Designing an antibody Fv against a bacterial DUF3223 domain-containing protein

Target sequence: MPAKPIDLGPMHFEKKEDAVAYLHKMLHRYDLGDKVSDDDAIILRAALAHHRDAEVKVGCGITYFSVRTADFGTRCFWLNRNDGTTEKFSHKTCIYST

Starting heavy (HC) and light (LC) chains, each numbered sequentially: VH: EVQLVQSGPELKKPGASVKVSCKASGYTSKSLLLNWVRQAPGQGLEWMGWIFFFFAEATYADDFKGRFVFSLDTSVSTAYLQISSLKAEDTAVYYCERMQYPSNWGQGTLVTVSS VL: DIQVTQSPSSLSASVGDRVTITCITSTDASYLSNWYQQKPGKVPKLLISGFNNLQPGVPSRFSGSGSGTDFTLTISSLQPEDVATYYCLQLGNGPFTFGQGTKVEIK

Predicted complex (target, then binder):
């Protein structure tokens, strides 16, 4: 039972599974191709900072996040870097890397 | 627990610069989010912006874009607020705040700008 | 930046009264509503983060609620130690914005 807490910026979750559920609900509030709102992006930045590969994924910096398809057509968050490059990332991996 | 210790009070003339420090002691995380908050005498709180330690990225409220610069020295777990071209209206107490669970506030740094 | 209007600017109530403080925002900010307390001569402290996460040591008489653009701090039974100025902090288009503050006094 993963009872460990996690913070995503200003948001506190008593259980990591609740943070995963929150981000899963966030993901499904968008249509494919949508830009993630600035407010949700604060939470995604905080989540990404927990990712075990965070430094590589962030690279030169992030301009915005979007929702697109990933492998096999699954819905996923994507980061969009300052240099125009993009990369998918798993919100579940962000939470469970810690 | 994190404790935030700020540098001491500053008395400055208009046009000068000041650098306020905020040292985080105890546990620190690369995901630390640090707010800067201003309170002019007898006034309410103003959110100035934040700096996210992991990204070393600052975000500023509109009224604080320009003369106000947030920076970090992660080797000593210290954040800085630098104010250039000081004006009398910059007279205030400046706070750093750890906006995470649990939250902590620095003790405040009074910056007085007078001729 | 988001506009935040906090009301009332001050209030006076008796010990045991229910006290309600409201913040109205110019855009939707429903899940990132923080409430702060500043006692006279003290540094501020965070009482409630997000929707209704009480900080450690904050009494359960404090609660937050609201959605969309309308957010409320409630003190269910006012105590003498609750004399303070209260501020909401709302997230909008990246930056946060404080309400103007509500000074709470005992009659």

Every structure and binding outcome here is a prediction; nothing has been measured.

1. Are HC K30R, HC F55W and LC N53I together predicted to weaken or strengthen binding? Result: Neither, so the starting design remains the current lead. HC Arg30 reaches target Glu55 and the backbone of Ala49 and His51, where lysine made no steady contact. HC Trp55 keeps phenylalanine's contacts with target Arg45 and Val58 and adds Leu48 and Ile62, while LC Ile53 settles against target His12. Gains may be masking costs.

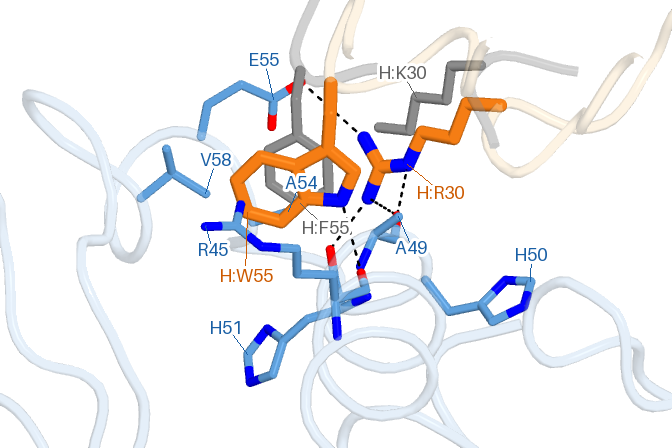
HC F55W and K30R near target Arg45, Ala49, Glu55 and Val58, with old side chains gray, new ones orange and target residues blue. Throughout, dashed lines are the polar contacts of just the one model drawn; a bond that most other predictions lack is treated as absent in the text.

2. Does HC F54Y damage the modelled interface? Result: Yes, severely. In CDR-H2, HC Phe54 lies against target Ala49, Ala54 and Glu55. With tyrosine, no reliable complex emerges, perhaps because this snug site cannot accommodate a hydroxyl.

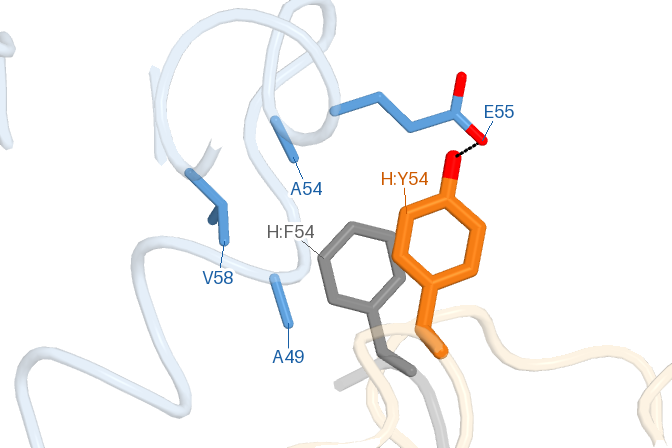
HC F54Y beside target Ala49, Ala54, Glu55 and Val58.

3. Is LC Y31N expected to bind more strongly or more weakly than the current lead? Result: About equally, and it is not kept. In CDR-L1, LC Tyr31 rests on target Asp39 and hydrogen-bonds to Asp40. Asparagine holds neither contact, suggesting that they contribute little.

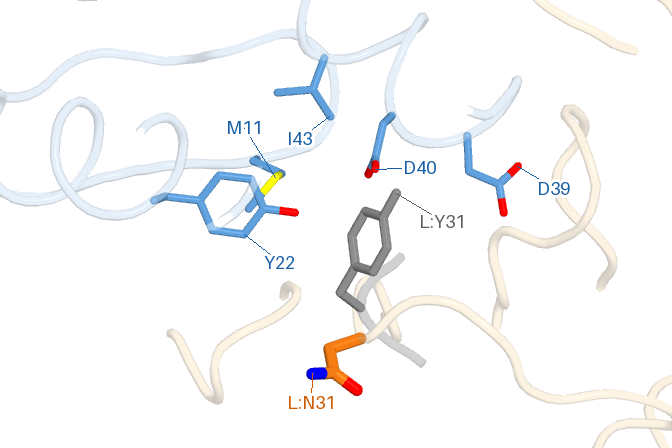
LC Y31N near target Asp39, Asp40 and Ile43.

4. Do HC F55L and HC Q100E weaken or strengthen the predicted association? Result: They weaken it greatly, leaving no dependable pose. Leucine may cover target Arg45 and Val58 less well than HC Phe55 does. HC Gln100 grazes target Asp7 and Gly9, so glutamate could meet a like charge. Either mutation could be responsible.

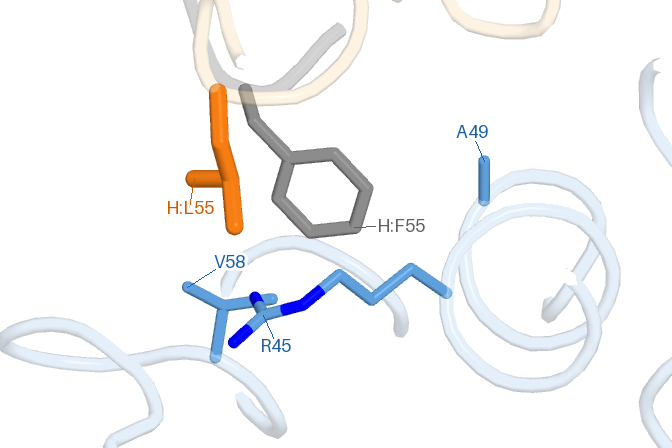
HC F55L beside target Arg45, Ala49 and Val58.

5. Does LC G92K harm the interface? Result: No, binding likely holds, but the lead stays unchanged. Like glycine, this CDR-L3 lysine only brushes target Asp39, forming no salt bridge. A new contact between LC Asn53 and target His12 brings no evident benefit.

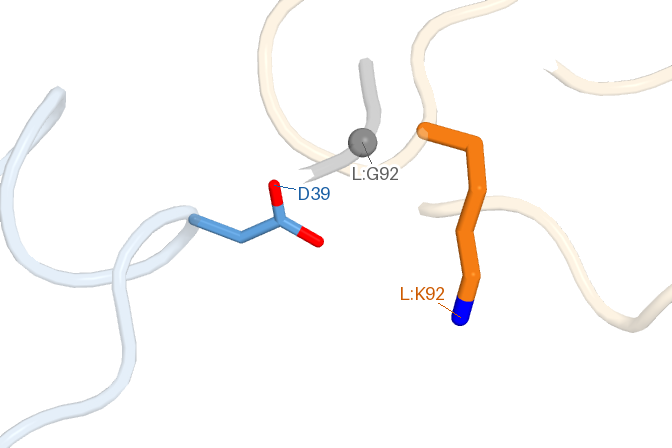
LC G92K near target Asp39.

6. Does HC F55W alone make a stronger or a weaker predicted binder? Result: A weaker one. Tryptophan again adds target Leu48 and Ile62 and hydrogen-bonds to the Arg45 backbone. However, HC Phe52 loses target Arg45, and LC Tyr31 loses its bond to target Asp40. The larger ring may displace its neighbours, a cost the other mutations in round 1 perhaps offset.

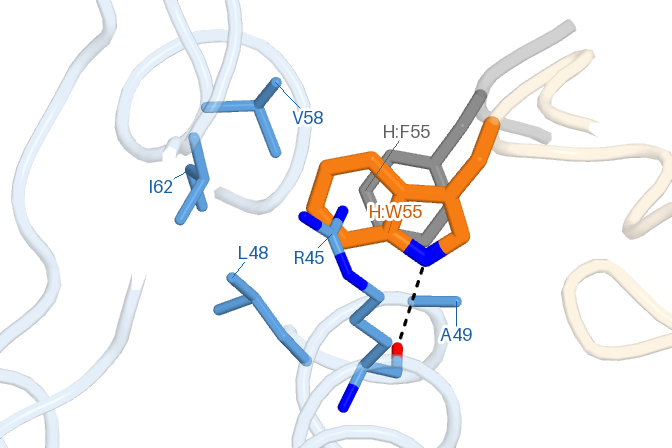
HC F55W among target Arg45, Leu48, Val58 and Ile62.

7. Do HC E57I, LC Y31F and LC S49V weaken or strengthen modelled binding? Result: They weaken it. HC Ile57 trades a salt bridge with target Arg45 for simple packing. LC Phe31 lets go of target Asp39 and Asp40, and framework LC Val49 comes just within reach of target Pro10 and His12. Since round 3 tolerated losing the tyrosine's contacts, the salt bridge is a plausible but unproven cause.

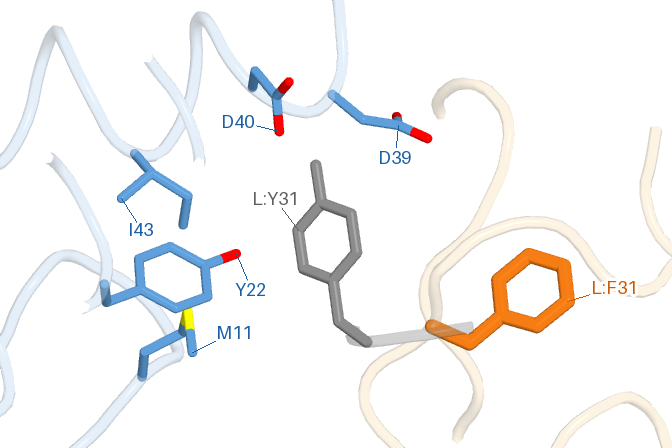
LC Y31F near target Asp39, Asp40 and Ile43.

8. Do HC F52W and HC F54W damage the interface? Result: Yes, binding likely suffers badly, and no convincing pose remains. The original phenylalanines cover target Arg45, Ala46, Ala49, Ala54 and Glu55. Small alanines let rings lie close to the helices, and one or both tryptophans may spoil that fit.

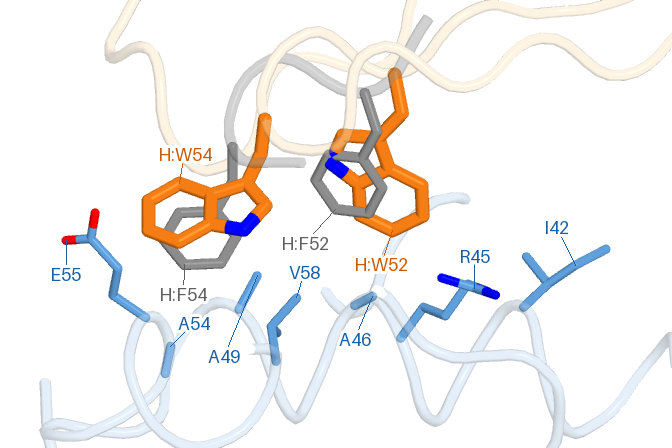
HC F52W and F54W against target Arg45, Ala46, Ala49, Ala54 and Glu55.

9. Is LC G50M predicted to be a stronger binder than the current lead, or a weaker one? Result: A far weaker one, with no trustworthy placement. LC Gly50 has no steady target contact, so lost contacts cannot explain this. Methionine may crowd the interface or reshape CDR-L2.

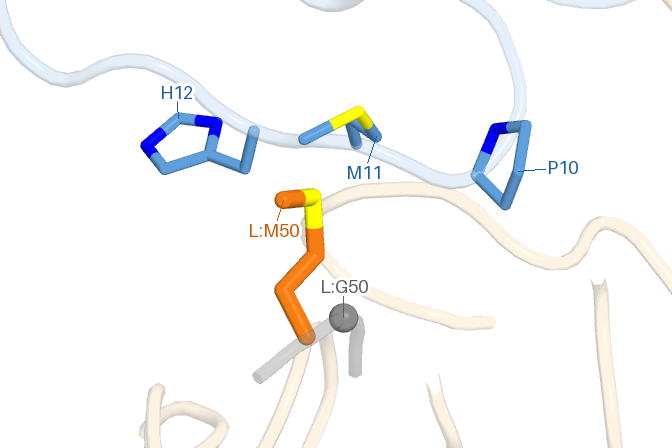
LC G50M, laid onto the earlier design's pose, near target Pro10, Met11 and His12.

10. Do HC F55W, HC Q100K and LC Y31H weaken or strengthen the computed association? Result: They weaken it sharply, and the pose becomes uncertain. The replaced residues touched target Arg45 and Val58, Asp7 and Gly9, and Asp39 and Asp40, respectively. Tryptophan alone costs less, so lysine or histidine probably adds to the harm.

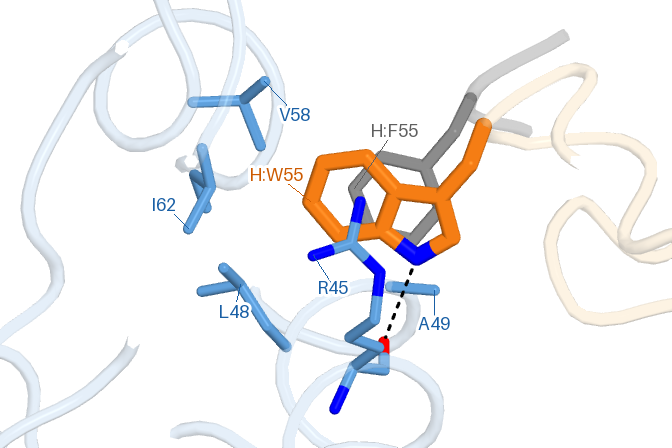
HC F55W near target Arg45, Leu48, Val58 and Ile62.

11. Do HC K30R and HC S31Y hurt the interface? Result: No, they likely benefit binding, and this variant becomes the current lead. In CDR-H1, HC Arg30 gains a salt bridge to target Glu55 and a hydrogen bond to the Ala49 backbone. HC Tyr31 covers target Ala49 and His50, which serine only skimmed. Elsewhere, HC Arg98 pairs with target Asp7, while HC Tyr101 loses its backbone bond there. The two mutations' shares cannot be separated.

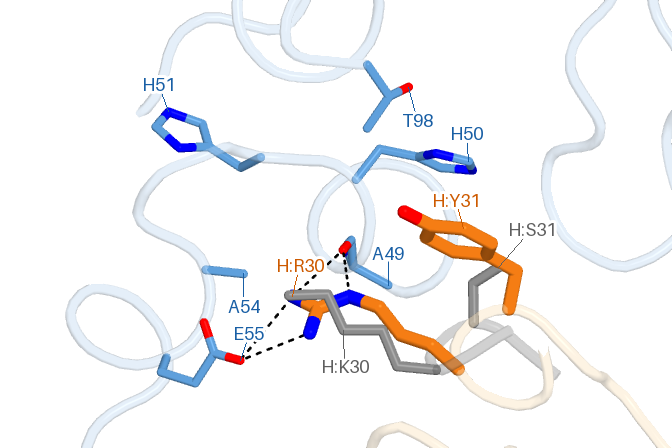
HC K30R and S31Y beside target Ala49, His50 and Glu55.

12. Does HC Y31R give stronger or weaker predicted binding than the current lead? Result: Much weaker. Arginine touches and hydrogen-bonds to target His50 but leaves Ala49, and the bridge from HC Arg98 to target Asp7 disappears. A broad ring seems to suit this patch better than a flexible, charged chain.

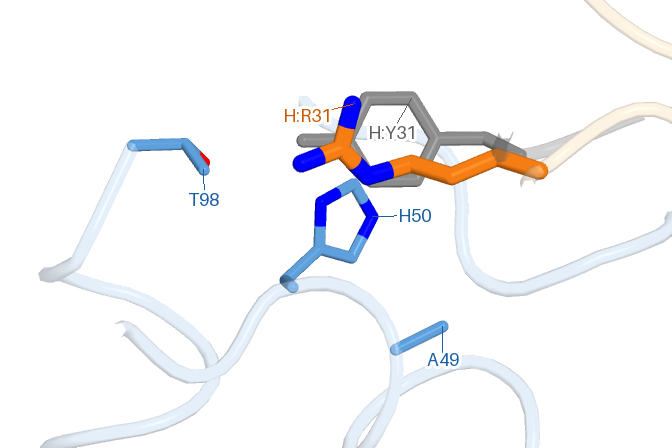
HC Y31R beside target Ala49 and His50.

13. Is LC G92H expected to weaken or strengthen binding? Result: It strengthens it and is carried forward. Histidine, like glycine, scarcely reaches target Asp39, so its own contacts do not explain the gain. The effect may be indirect: LC Phe51 now meets target Met11 and Tyr22, and HC Phe52 regains target Arg45.

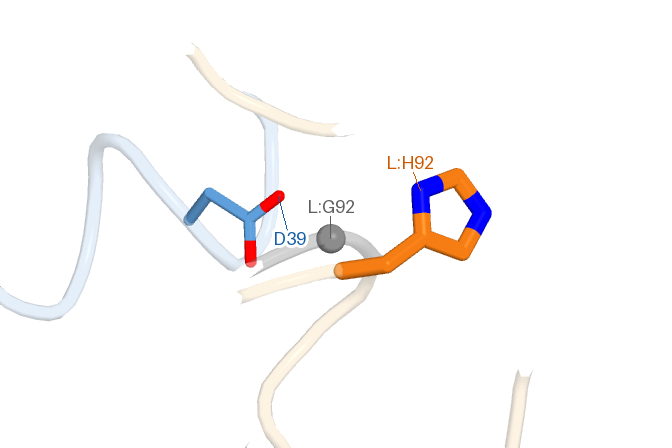
LC G92H near target Asp39.

14. Do HC M99F, HC Q100N and LC N93D damage the interface? Result: No, predicted binding improves, and all three join the lead. In CDR-H3, HC Phe99 and Asn100 turn glancing contacts into packing on target Pro10 and Gly9, respectively, and HC Tyr101 forms a backbone hydrogen bond with target Gly9. LC Asp93 gives up a backbone bond to target Asp39 and sits near the like-charged Asp38, while LC Phe51 loses its recent contacts. The closer CDR-H3 fit may outweigh these costs.

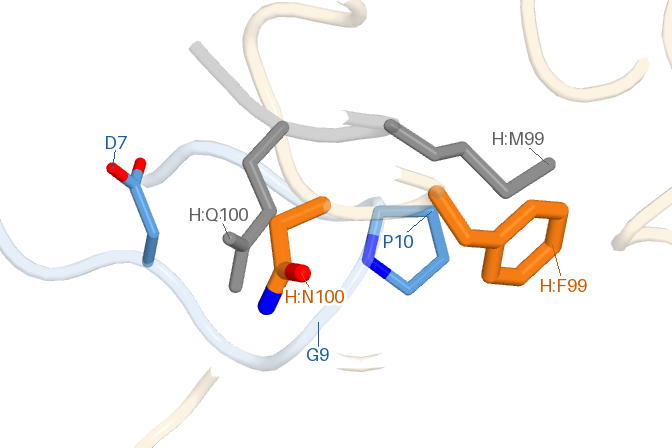
HC M99F and Q100N beside target Asp7, Gly9 and Pro10.

15. Do HC N100T, LC Y31I and LC L91Y make a stronger or a weaker modelled binder? Result: A far weaker one. HC Thr100 shifts from target Gly9 to Asp7 and Pro10, and HC Tyr101 loses its bond to target Gly9. LC Ile31 gains target Met11 and Ile43 but drops the Asp40 bond. LC Tyr91 keeps target Ile42 but loses Asp39. The disturbed CDR-H3 fit may matter, though no mutation is isolated.

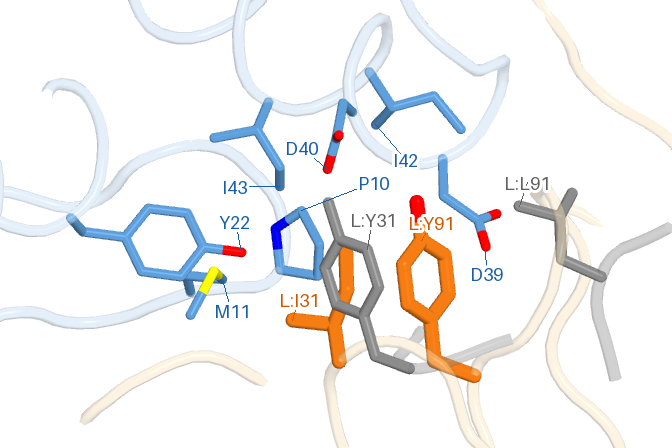
LC Y31I and L91Y near target Met11, Asp39, Ile42 and Ile43.

16. Does LC N53R weaken or strengthen the predicted association? Result: It does neither and is not kept. Neither asparagine nor arginine steadily touches the target from this CDR-L2 position, so the added charge appears to have no partner.

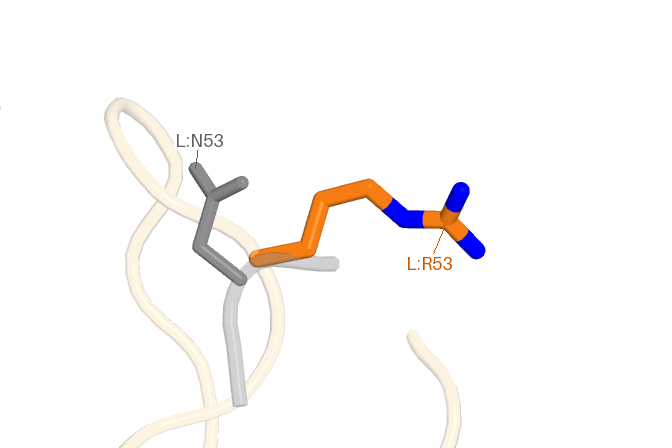
LC N53R, with no target residue close enough to be drawn.

The best design comes from round 14 and carries HC K30R, S31Y, M99F and Q100N with LC G92H and N93D. It is predicted to bind far better than the start, through a confidently modelled interface.

Final sequences: VH: EVQLVQSGPELKKPGASVKVSCKASGYTSRYLLLNWVRQAPGQGLEWMGWIFFFFAEATYADDFKGRFVFSLDTSVSTAYLQISSLKAEDTAVYYCERFNYPSNWGQGTLVTVSS VL: DIQVTQSPSSLSASVGDRVTITCITSTDASYLSNWYQQKPGKVPKLLISGFNNLQPGVPSRFSGSGSGTDFTLTISSLQPEDVATYYCLQLHDGPFTFGQGTKVEIK

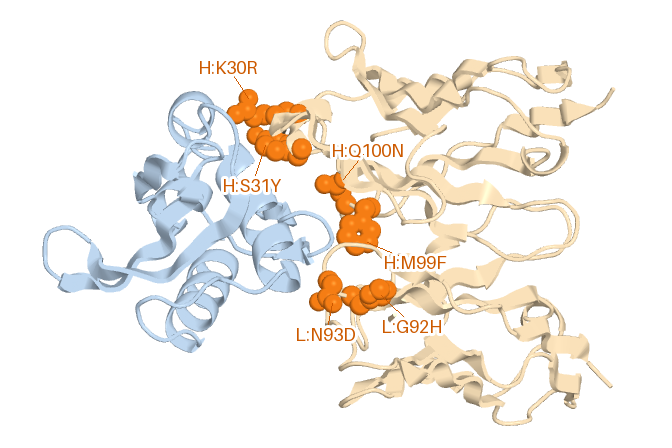
The final complex, with the target pale blue, the binder pale orange and side chains that differ from the start as orange spheres.

The predictions favor a close aromatic fit over the target's helices from Ile42 to Val58, supplied by HC Trp50, Phe52, Phe54, Phe55 and Tyr31. Around it, HC Arg30 and Glu57 offer opposite charges to target Glu55 and Arg45. The target's Gly9–Pro10 loop appears to suit a ring at HC 99, a small neutral amide at HC 100 and backbone pairing from HC Tyr101. LC Leu32 and Leu91 cover target Asp39 and Ile42, and histidine is favored at LC 92, perhaps indirectly.

The predictions argue against enlarging HC Phe54, HC Phe55 or LC Gly50, and against arginine at HC 31. Charge at HC 100 and loss of HC Glu57 are also suspect, though seen only in combinations. Extra contacts seem worthwhile only when the surrounding fit survives.